# Designing a minibinder against a DNA repair methyltransferase

The target is a methylated-DNA--[protein]-cysteine S-methyltransferase from Planctomycetia, possibly a single domain of it. The site comprises a β-strand, spanning roughly its third to tenth residues, and the surrounding helices.

Target sequence: MPALDLISFDTCCGWVGLVLDGSTILRVSPAHRTQLAAIRVIGSEYPDVLTGRLGKTREKVHGERDVLFADSVAARIQAYFDGEPDDFCDLAVDTSYLTPLGRQVFEQCRRIPVGQTQTYGELAAAVGRPGAARAVGNFMALNLTPIVVPCHRVVGSGGQLGGFTAPGGLALKRRLLDIESARH

Starting binder, 91 residues: MDPRKLAYAAELAQRFIDALRRGDRDFEAPRDPNGLRVREVEVSASENRRRGELRVKFRVEFEDGSELFVDAVLRLRDGRPFLHIHIEEAR

All structures and binding outcomes here are model predictions, not measurements.

The binder's strand 4 pairs with the target strand, its helix 1 lies alongside, and its strand 3 reaches a flanking target helix. Each step mutates the parent, the best binder so far.

## Strand 4 and its surroundings

Step 1 combines Leu83→Asn and Glu89→Tyr. Against the target, this variant is predicted to perform far worse than the parent. The original strand 4 residues form backbone hydrogen bonds with target Ser8 and Pro2, respectively, and Leu83 also touches target Gln35 and Ile39. The variant has no reliable placement, and neither mutation can be singled out.

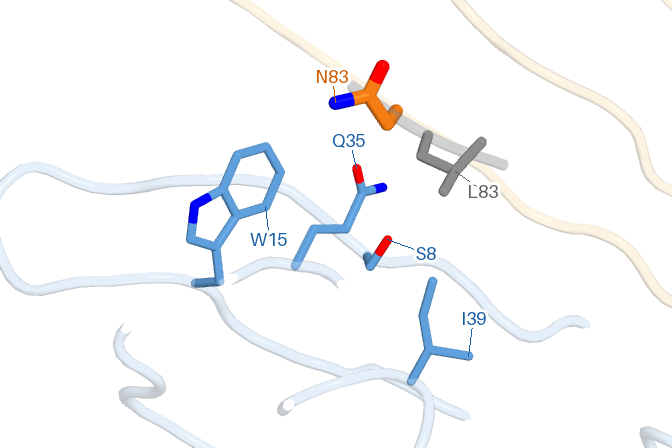
Leu83→Asn near target Ser8, Gln35 and Ile39, with the old side chain gray, the new one orange and target residues blue. The close-ups each come from a single predicted structure, whose polar contacts are dashed; the description keeps to bonds found in a majority of the models.

Step 2 pairs Ala7→Tyr in helix 1 with His86→Tyr in strand 4. Predicted affinity comes out far behind the parent's. Ala7 grazes target Gly43 and Ser44, while His86 hydrogen-bonds to target Asp5. The model cannot dock the variant convincingly; either bulky ring might be responsible.

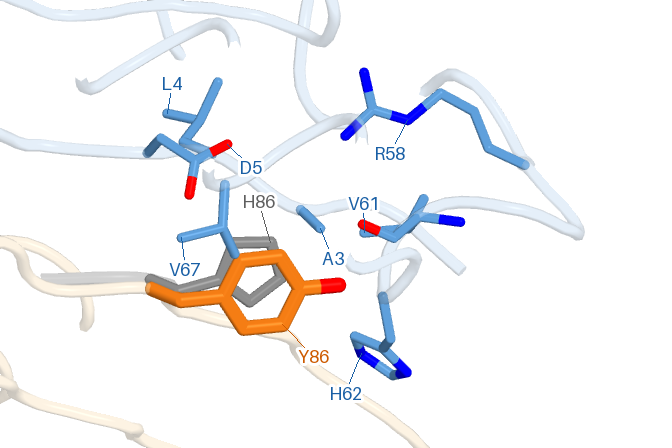
His86→Tyr near target Asp5, His62 and Val67.

Step 3 is Arg80→Gln. Per the model, it probably lowers affinity. Arg80, on strand 4, forms salt bridges with target Asp10 and Asp82, whereas glutamine merely rests against Asp10. This acidic patch seems to prefer a positive partner.

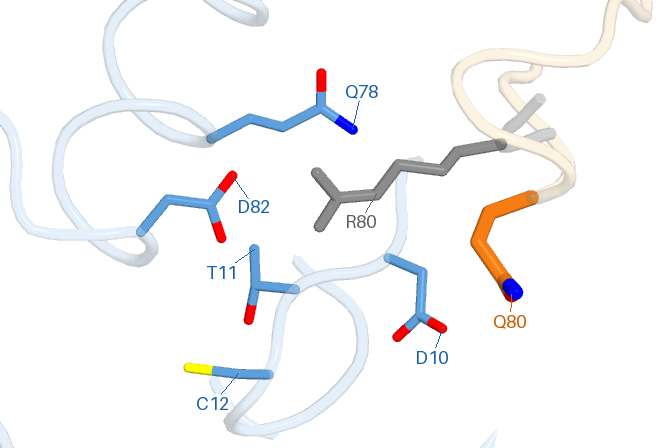
Arg80→Gln near target Asp10, Gln78 and Asp82.

Step 4, Leu74→Met, produces essentially unaltered predicted binding. Both side chains only brush target Gln35 from strand 3, consistent with a peripheral position. The parent stays.

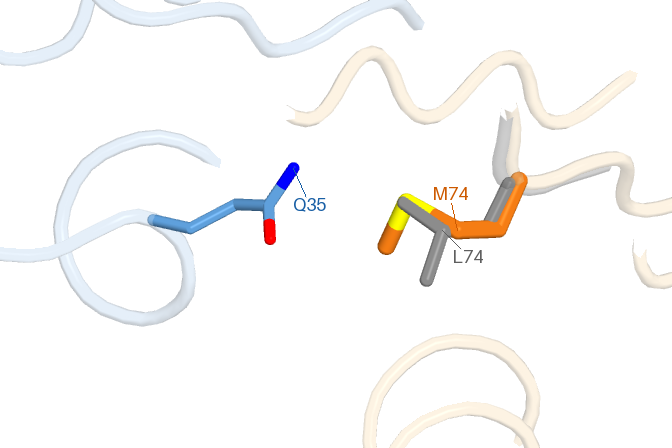
Leu74→Met near target Gln35, with the old binder laid onto the new pose.

Step 5 is Ile85→Tyr, which is predicted to bind far worse than the parent. Ile85 pairs through its backbone with target Leu6 and leans on target Ile39. No trustworthy complex emerges with tyrosine, perhaps because the ring does not fit beside the paired strands.

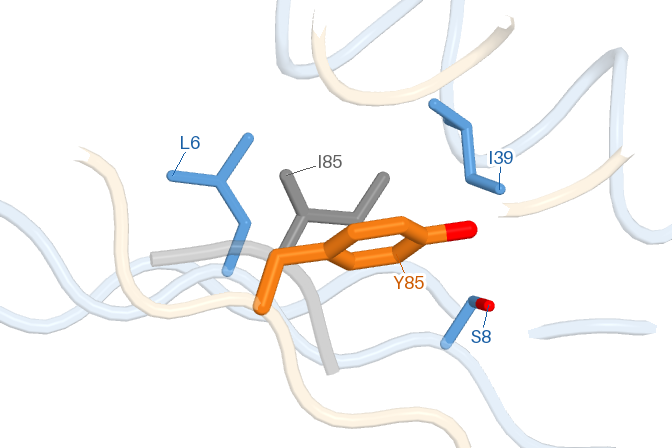
Ile85→Tyr near target Leu6, Ser8 and Ile39.

Step 6 sets Pro3→Arg with Glu88→Asp against the parent: much weaker, by prediction. In helix 1, Pro3 sits against target Pro47, while arginine only skims target Asp48. On strand 4, the shorter aspartate keeps little of Glu88's contact with target Ala3. Either loss could matter.

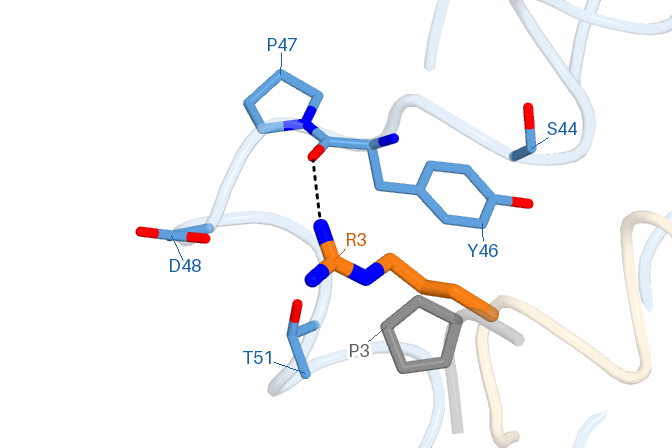
Pro3→Arg near target Pro47, Asp48 and Thr51.

Step 7 combines Leu74→Met and His86→Arg, and the variant is predicted to outperform the parent. Met74 again hardly reaches target Gln35. Arg86 replaces histidine's hydrogen bond to target Asp5 with a salt bridge and extends to target Gly63 and Val67, although binder residues 83 and 85 lose touch with target Ile39. Since Leu74→Met alone changed little, arginine's charge and reach probably explain the gain. Both mutations carry forward.

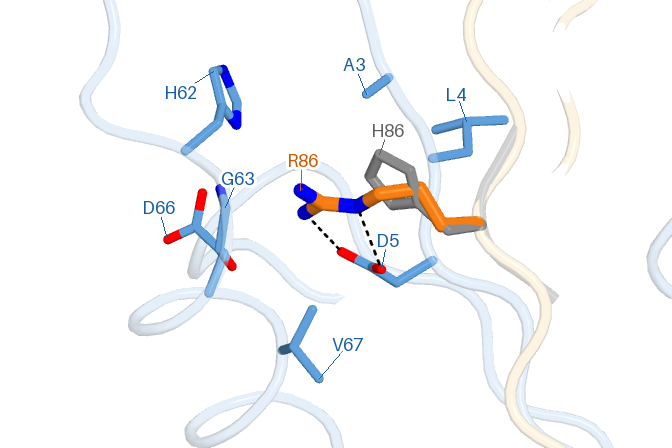
His86→Arg near target Asp5, Gly63, Asp66 and Val67.

## The face of helix 1

Step 8 is Glu11→Ile, whose predicted affinity falls far behind the parent's. Glu11 lies against target Leu36 and forms a salt bridge with target Arg40. Isoleucine still touches Arg40 but cannot pair with its charge. The binder also shifts, bringing its Arg55 near target Arg65, a potentially repulsive encounter.

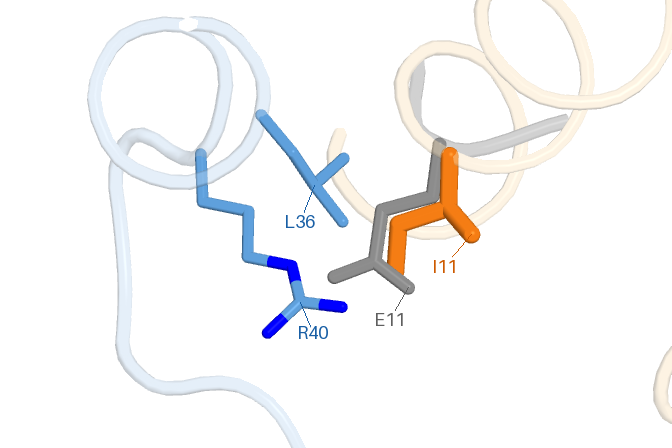
Glu11→Ile near target Leu36 and Arg40, with the old binder laid onto the new pose.

Step 9 is Gln14→Leu. According to the model, it probably boosts affinity. Both residues meet target Gln35, Leu36 and Ile39, so the likely difference is chemical: leucine offers this largely hydrophobic patch a nonpolar surface. Binder Glu88 also gains contact with target Met1. This variant becomes the parent.

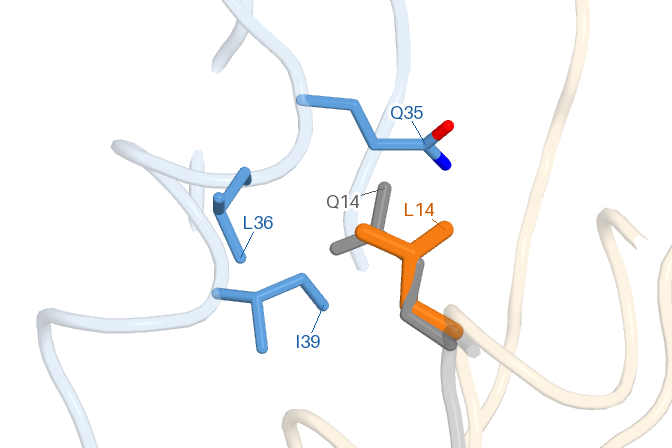
Gln14→Leu near target Gln35, Leu36 and Ile39.

## The hydrophobic patch beside strand 4

Step 10, Phe82→Asn, yields much weaker predicted binding. The phenylalanine ring nestles among target Ile7, Phe9, Asp71 and Ala74, which the small, polar asparagine scarcely reaches. Lost hydrophobic packing is the likely cause.

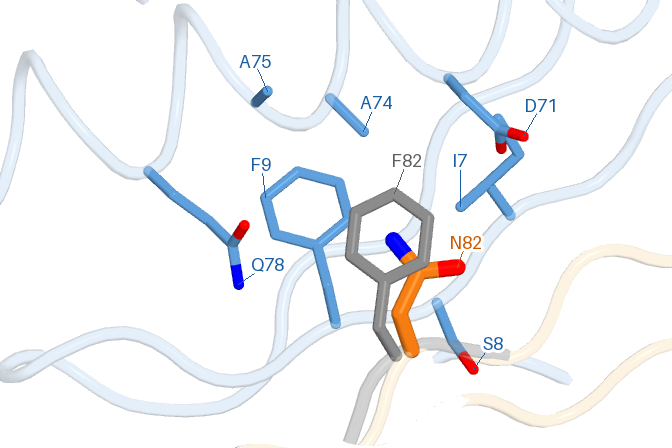
Phe82→Asn near target Ile7, Phe9, Asp71 and Ala74.

## The binder's N-terminus and strand 3

Step 11 joins Met1→Ser with Arg75→Gly, and the variant is predicted to bind worse than the parent. Serine retains little of methionine's contact with target Leu54. Glycine removes the salt bridge from strand 3 to target Asp71, although binder Arg77 takes up that partner. The two effects cannot be separated.

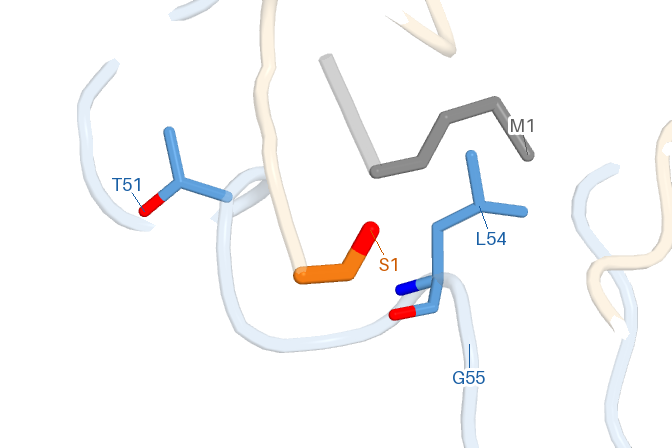
Met1→Ser near target Thr51, Leu54 and Gly55.

Step 12 compares Met1→Trp with the parent: about equivalent in predicted affinity. Tryptophan keeps the contact with target Leu54, hydrogen-bonds to its backbone and spreads over target Pro2, Ala3 and Leu4. Extra contacts at this terminus bring no evident benefit, and Met1 stays.

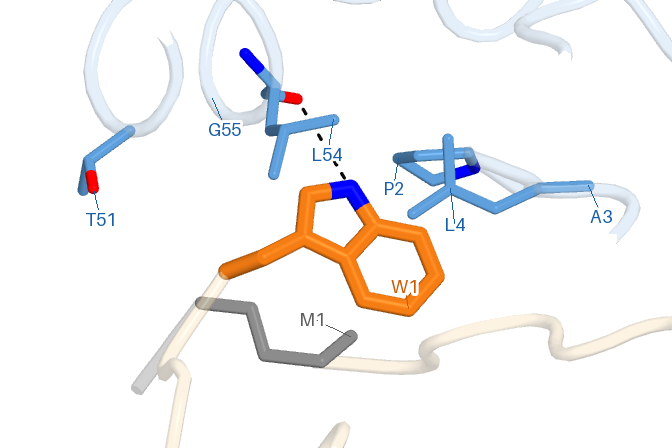
Met1→Trp near target Pro2, Ala3, Leu4 and Leu54.

## The middle of strand 4

Step 13 is the reversion Arg86→His, predicted to perform far worse than the parent. In this parent, Arg86 forms salt bridges with target Asp5 and Asp66, hydrogen-bonds to the backbone of target Gly63 and touches target Val67. Histidine reaches only Asp5. This single mutation supports the reading of step 7: a long, positive side chain suits this acidic spot.

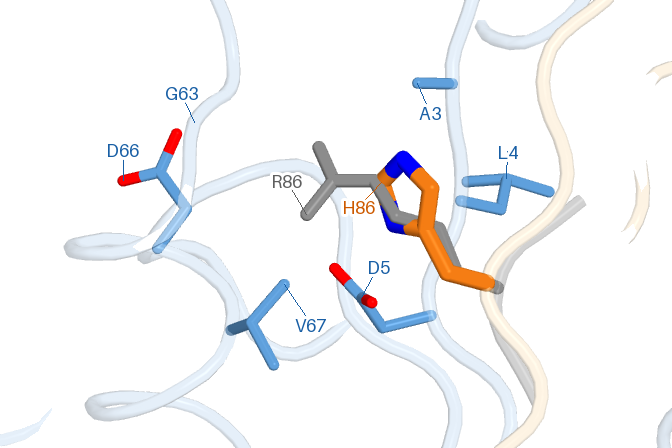
Arg86→His near target Asp5, Gly63, Asp66 and Val67.

Step 14 is His84→Tyr, and its modelled affinity trails the parent's by a wide margin. His84 hydrogen-bonds to target Asp5 and Asp71 while lying against target Ile7 and Val67. Tyrosine adds contacts with target His62, Asp66 and Ala70 but loses the Asp71 bond, which a broader footprint apparently cannot replace.

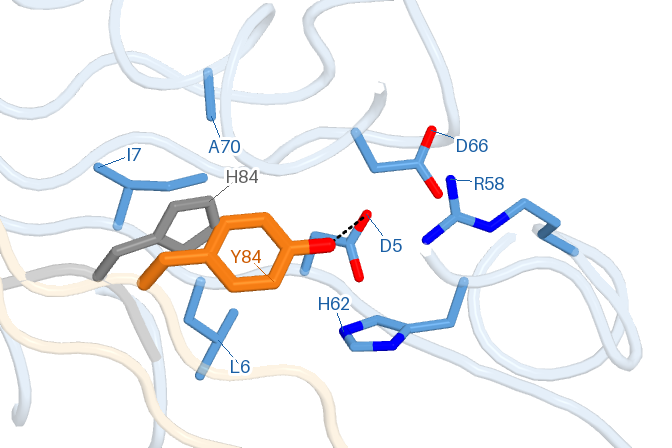
His84→Tyr near target Asp5, Ile7, His62, Asp66 and Ala70.

Step 15 is Ile85→Val. Per the model, it probably lowers affinity sharply. Both residues keep the backbone bond to target Leu6, so local contacts do not explain the drop. Elsewhere, binder Arg15 approaches the like-charged target Arg40. With both tyrosine and valine faring poorly, position 85 may need a closely matched size.

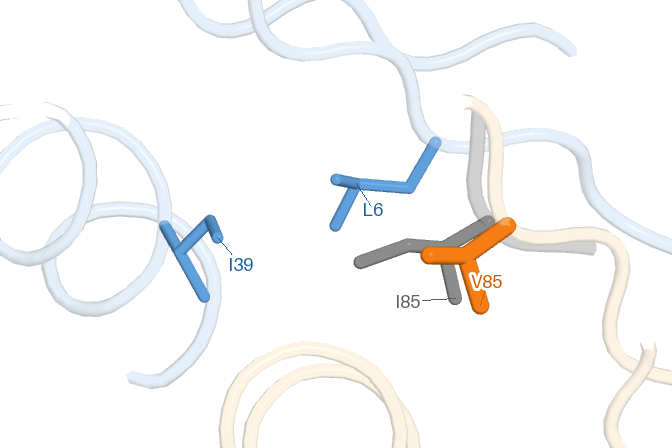
Ile85→Val near target Leu6 and Ile39.

Step 16, His84→Lys, gives much weaker predicted binding. Lysine forms a salt bridge with target Asp5 but, like tyrosine, loses the hydrogen bond to target Asp71. Binder Arg75's salt bridge to Asp71 and Glu89's backbone bond to target Pro2 also disappear. Histidine's ability to link both aspartates seems to matter more than added charge.

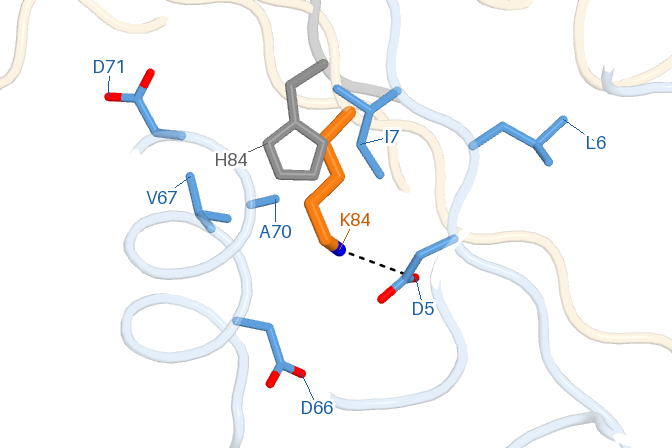
His84→Lys near target Asp5, Asp66, Val67 and Asp71.

## What the target wants

The best design comes from step 9 and carries Gln14→Leu, Leu74→Met and His86→Arg. It is predicted to bind far better than the starting design, with a confidently modelled interface.

Final sequence: MDPRKLAYAAELALRFIDALRRGDRDFEAPRDPNGLRVREVEVSASENRRRGELRVKFRVEFEDGSELFVDAVMRLRDGRPFLHIRIEEAR

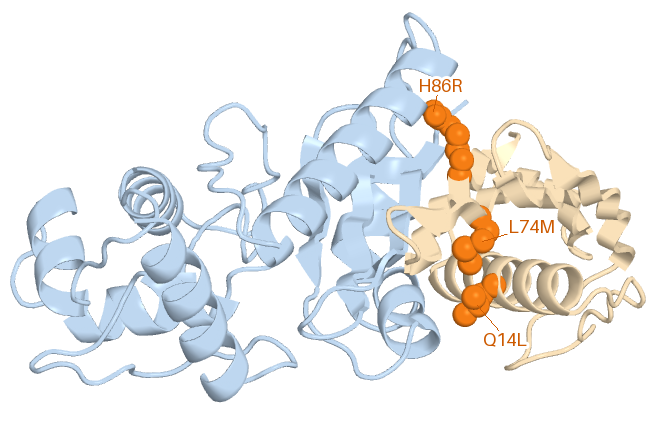
The final complex, with the target pale blue, the binder pale orange and side chains that differ from the start as orange spheres.

The predictions favor a binder whose strand 4 pairs with the target strand through the backbone of residues 83, 85, 87 and 89. Along that strand, they favor a large hydrophobic ring at 82 for target Ile7 and Phe9, histidine at 84 between target Asp5 and Asp71, and isoleucine at 85. Arginine suits position 80, near target Asp82, and position 86, near target Asp5 and Asp66.

On helix 1, they favor an acidic residue at 11 opposite target Arg40, and leucine at 14 against target Leu36 and Ile39. Binder positions 1 and 74 tolerate the hydrophobic replacements tested singly.

The changes to avoid, on these predictions, are removing the charges at 11, 80 or 86, making 82 small and polar, resizing 85, or giving up the His84 link between aspartates for extra bulk or charge.